# Fitting a helical minibinder to a CYTH domain

The chemical problem at this site is to cover nonpolar side chains while accommodating the polar and charged groups scattered among them, across a surface built from helix, strand and loop. The target is a CYTH domain-containing protein from Coccinellidae, possibly one domain of a longer chain, and the binder has 67 residues. All structures here are computed, and every statement about binding is inferred from them without measurement.

Target sequence: MRNVEIKALIRNPHEVNRKLNELGLGPPTLINQHDEFYNIPHGRLKLRSFEDNSGELIYYERSDSEGPKLSSFNKASLCAESREDMSKVLKRALGLYGEVKKSRHLYILGQTRIHIDFVEGLGNYLELEVVLEQDQSVEEGEKVANSVISQLNIDRNDFVATAYVDLLAKKSKFVE

Starting binder: QETEEEIRARLRDLADEIDDFPAGSPDARYKYQYYAFELRSVADNGKVDSSRAYRLIRKYQRKLRQQ

Backbone model:
Amino acid sequence: MRNVEIKALIRNPHEVNRKLNELGLGPPTLINQHDEFYNIPHGRLKLRSFEDNSGELIYYERSDSEGPKLSSFNKASLCAESREDMSKVLKRALGLYGEVKKSRHLYILGQTRIHIDFVEGLGNYLELEVVLEQDQSVEEGEKVANSVISQLNIDRNDFVATAYVDLLAKKSKFVE
Amino acid sequence: QETEEEIRARLRDLADEIDDFPAGSPDARYKYQYYAFELRSVADNGKVDSSRAYRLIRKYQRKLRQQ
């Protein structure tokens, strides 16, 4: 699966909500996520916890470029008890690199997943994922993404390439 | 009990109240913006689930009183 992804800072969530309402999208899916990131020598390892305490253990390679999300990752689903135990094991074995807590509103617009995130310690962010069809080019996906950005009135100067956990790490370094 | 339209009005009125609530820091401003966004998303985007709407209204009214 290939996605074209864009992340941007939201300066006025009320205006974005009005634009989303004008698009006539159905009710959003509300998702709360708590991601724990661990120290590993290569790639990224995170344990994602949901509101029902279930989770996912995810390994993936970190990309230094903006653009399509890497398709090569490994994921294991965990029930609440296993997720809790996994967190304890990984914290003791590897140590915690950082955490991200976010509230997410998910909207579907055709092939585009629109995420409106409140990220604790950072603020409000937009994330778009344009799910490419098998025969669709990246360039076609970029046009779709840019059209959605325009419809939501998001300033391109607010685009963000950096992962939330790294933004939080940088912020903590400067505040100390 | 309240109609769907009455519940929508309460959600929107509370969101407007939160927009006018003074924020003492940037972090508080982002948090209040999120509260208002959540209330409006429930009110404006689809059928209103009354159980969820009442829970949100009580939650955010309590949070404002504790400020």

The binder initially presents its second helix to the site. Its Y34 lies against the target's strand residues S103, H105 and F118, while its F37 reaches the target's P13, N17, L20, H105 and I116. Each round is compared with the template, meaning the best design so far. Replacements always refer to the binder.

## Round 1: F37→K, R40→E, N45→L

Together, F37→K, R40→E and N45→L are predicted to be deleterious. In the template, F37 sits between the target's helix and sheet, R40 rests against target H14, and the loop residue N45 meets target P28. The variant cannot be placed reliably. Putting a charge in the largely nonpolar seat of F37 is a plausible cause, but the replacements are not tested separately.

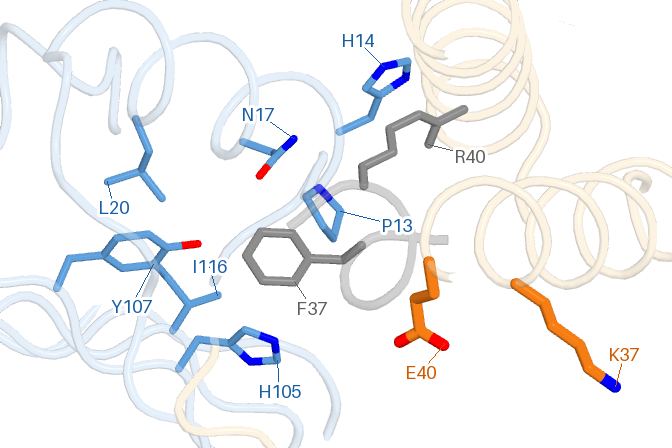
F37→K and R40→E near target P13, H14, N17, L20, H105 and I116, with the variant laid onto the earlier pose, old side chains gray, new ones orange and target residues blue. These views use one predicted model apiece and draw its polar contacts as dashes; the discussion ignores those that don't recur across predictions.

## Round 2: R40→T

R40→T is predicted to be neutral. The long arginine on helix 2 leans against target H14, whereas the short threonine hydrogen-bonds to target N17. One contact seems to compensate for the other, and the template stays.

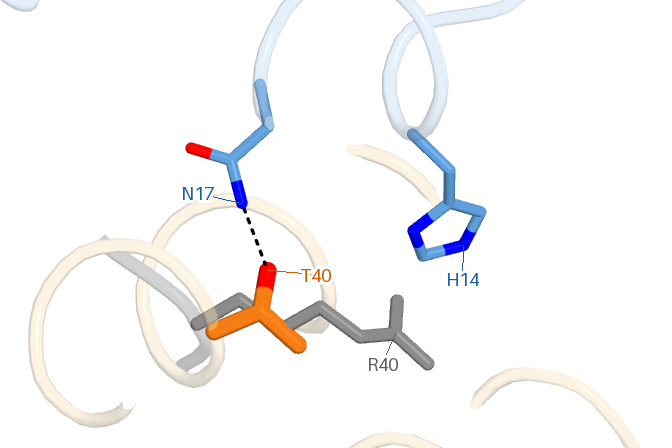
R40→T beside target H14 and N17.

## Round 3: K31→Y

With K31→Y, the binder is less likely to bind, by the model. The lysine on helix 2 only grazes target F118, and the tyrosine variant has no dependable placement. A rigid ring may fit here less easily than a flexible chain, though so faint a contact explains little.

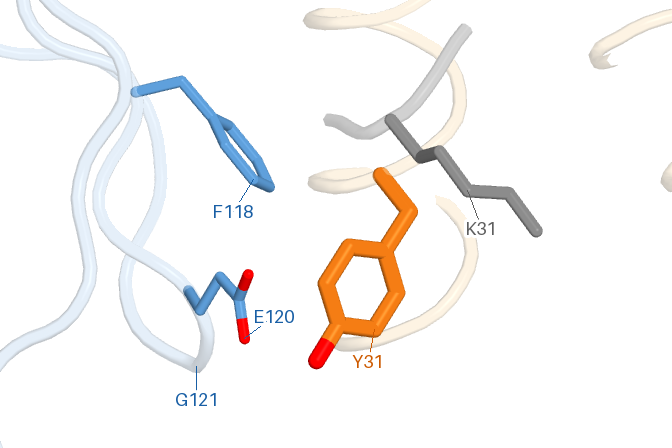
K31→Y near target F118, E120 and G121.

## Round 4: R40→Y

R40→Y leaves predicted binding about where it was. Tyrosine takes over the arginine's contact with target H14, and a salt bridge appears elsewhere between binder D27 and target K171. Position 40 apparently does not need a positive charge. The template is unchanged.

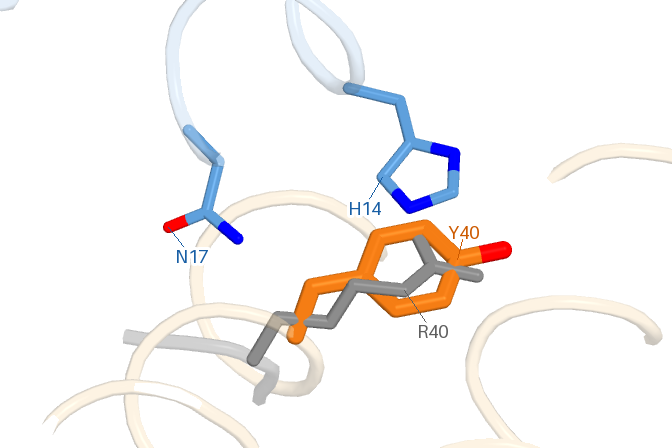
R40→Y beside target H14 and N17.

## Round 5: D19→F, K31→Y, R52→L

The model rates D19→F, K31→Y and R52→L as a deleterious combination. In the template, D19 on helix 1 brushes target H14, K31 brushes target F118, and R52 on helix 3 lies against target L30. The variant's position is uncertain. K31→Y is already unfavorable alone, so this says little about the other replacements.

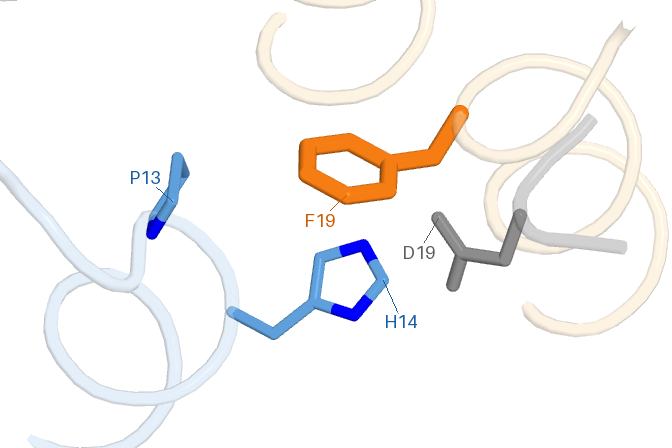
D19→F near target P13 and H14.

## Round 6: G46→P

For G46→P, the prediction is neutral. Neither residue makes a lasting contact with the target from this loop after helix 2. The loop seems to tolerate proline's restricted backbone without profiting from it, and glycine stays.

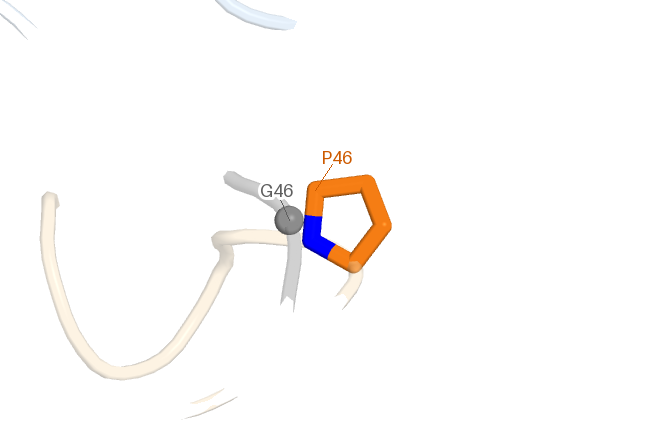
G46→P, with the old binder laid onto the new pose and no target residue close enough to be drawn.

## Round 7: Q33→N

Q33→N is predicted to be deleterious. The glutamine on helix 2 lies against target P13, and with asparagine the model settles on no convincing arrangement. Asparagine brings the polar amide closer to the backbone and is less favorable in helices, either of which could matter.

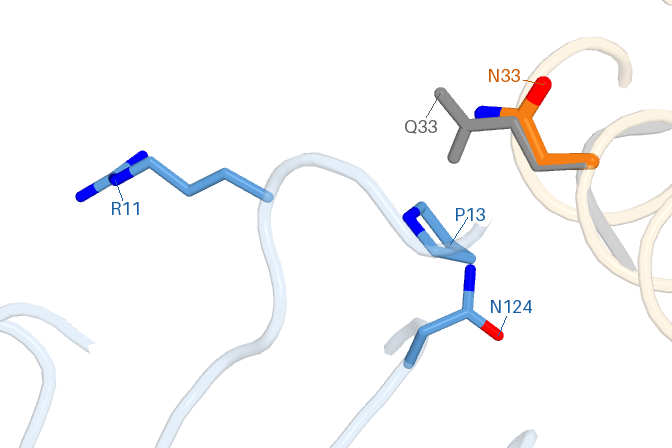
Q33→N near target R11, P13 and N124, with the variant laid onto the earlier pose.

## Round 8: D19→N

D19→N makes no appreciable difference to predicted binding. The aspartate's faint contact with target H14 disappears along with its charge. This part of helix 1 appears peripheral, and the template stands.

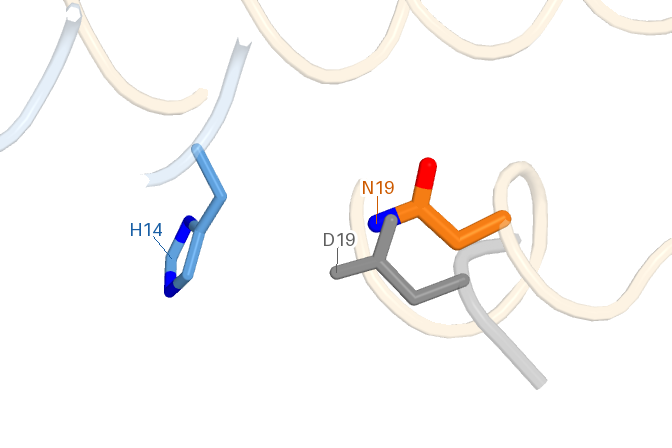
D19→N near target H14.

## Round 9: Y30→A

Y30→A makes the binder far more likely to bind, by the model. The tyrosine on helix 2 rests against target G123, whereas alanine makes a backbone hydrogen bond with target N124. Elsewhere, binder D27 gains a salt bridge to target K171, and binder D44 a hydrogen bond to target N21.

The ring may have been holding the helix away from the target's loop, so that removing it lets the backbone settle. The salt bridge alone is an unlikely explanation, since it also appears in neutral round 4. This variant becomes the template.

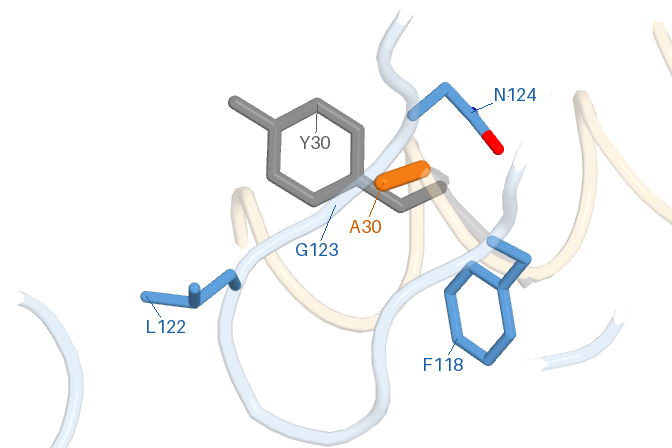
Y30→A beside target F118, L122, G123 and N124.

## Round 10: Q33→F

Q33→F is predicted to be strongly deleterious. Glutamine's contact with target P13 gives way to a complex that cannot be modelled reliably. Aromatic rings often pair well with proline, but there may be too little room for one here. Q33 stays.

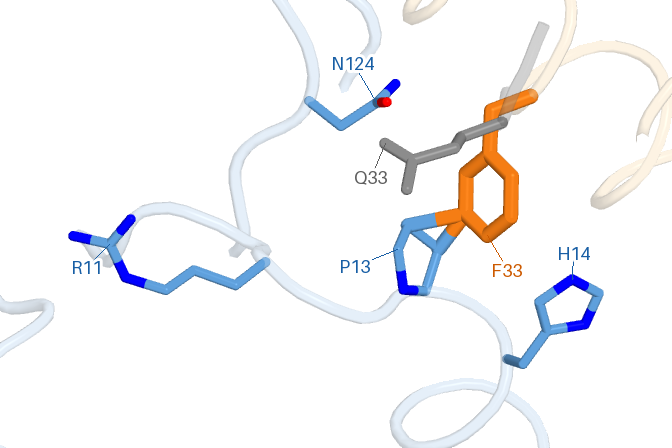
Q33→F near target R11, P13, H14 and N124.

## Round 11: Y34→W

A large predicted benefit follows from Y34→W. In the current template, the tyrosine covers target S103, H105 and F118, and hydrogen-bonds to H105 and the backbone of S103. Tryptophan gives up those bonds but extends the coverage to target I116 and D117. Binder E38 gains a hydrogen bond to target H105 and binder R52 regains target L30, while the bond from binder D44 to target N21 is lost.

Broad coverage of the sheet by the larger ring seems worth more than tyrosine's polar contacts. W34 joins A30 in the template.

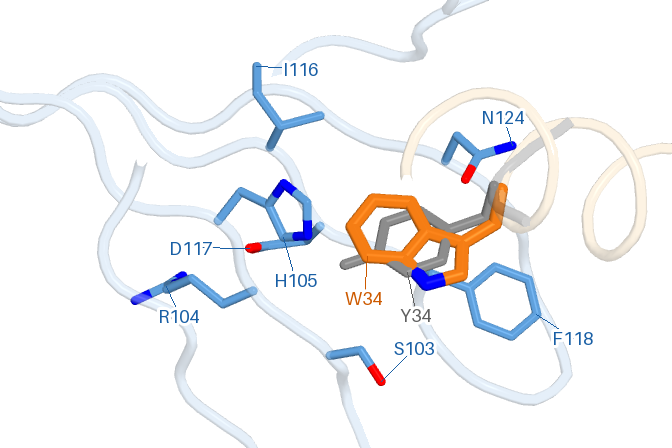
Y34→W against target S103, H105, I116, D117 and F118.

## Round 12: K31→R

By the model, K31→R is neutral. Lysine now lies fully against target F118, and arginine, also long and positively charged, does the same. Binder D44 recovers its hydrogen bond to target N21 as binder E38 loses its bond to target H105. The template keeps lysine.

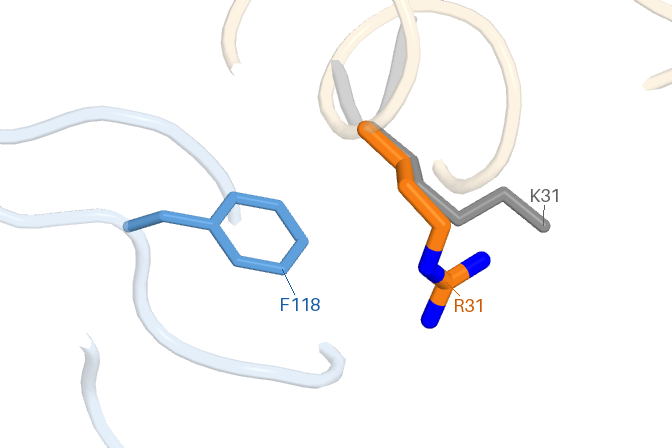
K31→R against target F118.

## Round 13: A23→V, K31→R, V48→L

The combination of A23→V, K31→R and V48→L is predicted to be beneficial. Positions 23 and 48 lie in loops and make no persistent target contact before or after, while position 31 stays against target F118. Binder F37 gains a backbone hydrogen bond with target N17, binder S41 bonds to target Y107, and binder D44 settles against target N21. Hydrogen bonds from binder E38 to target H105 and from D44 to target N17 are lost.

Since K31→R alone is neutral, the loop replacements probably contribute, perhaps by adjusting how helix 2 is supported. The contacts do not reveal which one matters. All three enter the template.

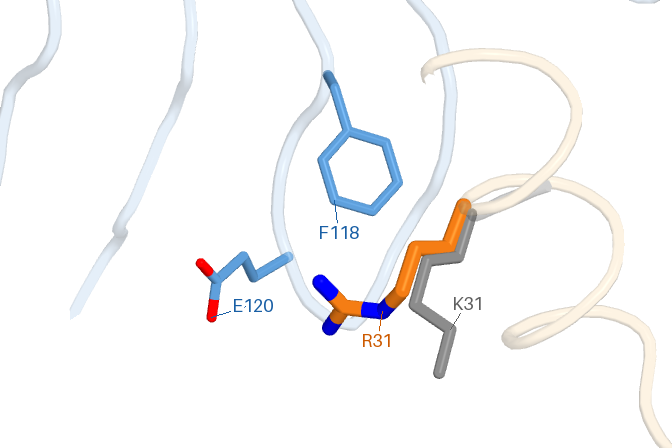
K31→R near target F118 and E120.

## Round 14: R31→H, W34→V, A36→S

With R31→H, W34→V and A36→S, the binder is much less likely to bind, by the model. The template's R31 and W34 both meet target F118, with W34 spreading across the sheet, while A36 only skims target N17. No trustworthy pose emerges for the variant. Valine cannot cover the area that tryptophan does, which makes it the leading suspect, although the other helix 2 replacements may contribute. None is kept.

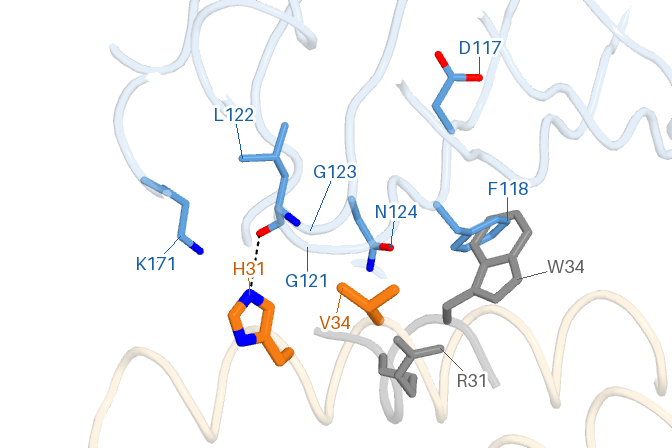
W34→V and R31→H near target D117, F118, G123, N124 and K171.

## Round 15: Q33→V, D44→E, R52→Q

Q33→V, D44→E and R52→Q are jointly predicted to be neutral. Valine loses the glutamine's contact with target P13. At position 44, contact with target N21 gives way to a hydrogen bond with target N17. Q52 stays against target L30 and adds a bond to the backbone of target P28.

The pose shifts, bringing binder A30 against target F118, binder R31 into a salt bridge with target E120, and binder F37 against target H14. The D27 salt bridge and the backbone bonds of A30 and F37 disappear. Gains and losses seem to balance, and the P13 contact of position 33 appears dispensable in this pose. The template is retained.

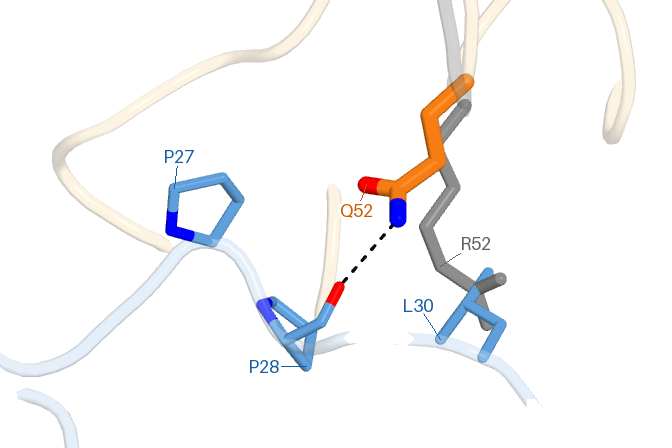
R52→Q near target P27, P28 and L30, with the old binder laid onto the new pose.

## Round 16: D19→E, E38→Q, R40→Y

Predicted binding holds level with D19→E, E38→Q and R40→Y. The longer E19 turns a glancing contact with target H14 into a closer one with a hydrogen bond. Position 38 remains marginal to target H105. Y40 stays against H14 but lacks the arginine's hydrogen bond to it and its contact with target N17.

Binder D44 trades target N21 for a bond to N17, binder W34 loses target D117, and the F37 backbone bond goes. These exchanges bring no net gain, and the template stays.

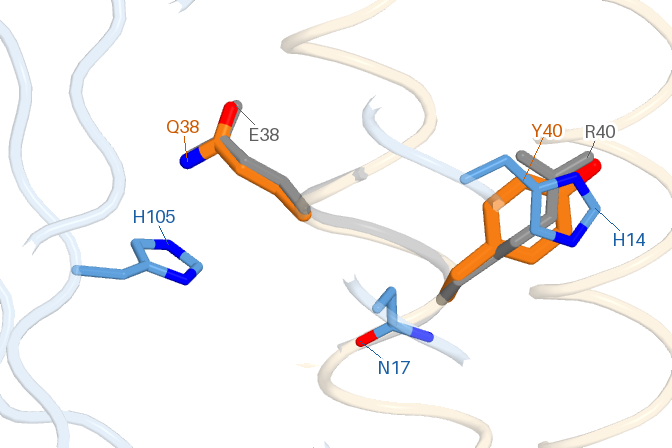
R40→Y and E38→Q near target H14, N17 and H105.

## The resulting design

The best design is the template from round 13, carrying A23→V, Y30→A, K31→R, Y34→W and V48→L. It is far more likely to bind than the starting design, by the model, and its interface is predicted with confidence.

Final binder: QETEEEIRARLRDLADEIDDFPVGSPDARARYQWYAFELRSVADNGKLDSSRAYRLIRKYQRKLRQQ

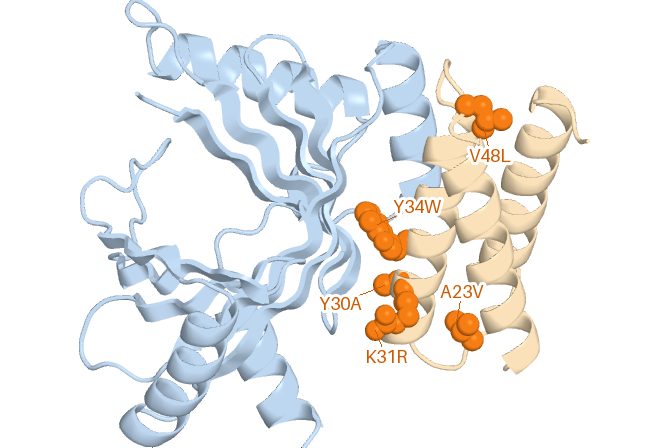
The whole final complex, with the target pale blue, the binder pale orange and side chains that differ from the start as orange spheres.

## What this target wants from a binder

The predictions favor an interface carried by helix 2, with a small residue at binder position 30 near target G123 and N124, and a broad tryptophan at 34 across the sheet. F37 bridges the target's helix and sheet, though its role is never isolated. Position 31 suits lysine or arginine against target F118, and 33 suits glutamine, with valine tolerated in one combination.

Around this center, binder D27, S41, D44 and R52 meet target K171, Y107, N21 and L30, respectively. Positions 19 and 40 accept several side chains, and exchanging peripheral hydrogen bonds brings little predicted gain. Valine at 23 and leucine at 48 are favored as a set with R31.

The predictions argue against tyrosine at 30 or 31 and against asparagine or phenylalanine at 33. On the weaker evidence of combined replacements, they also discourage shrinking W34 or putting a charge in place of F37.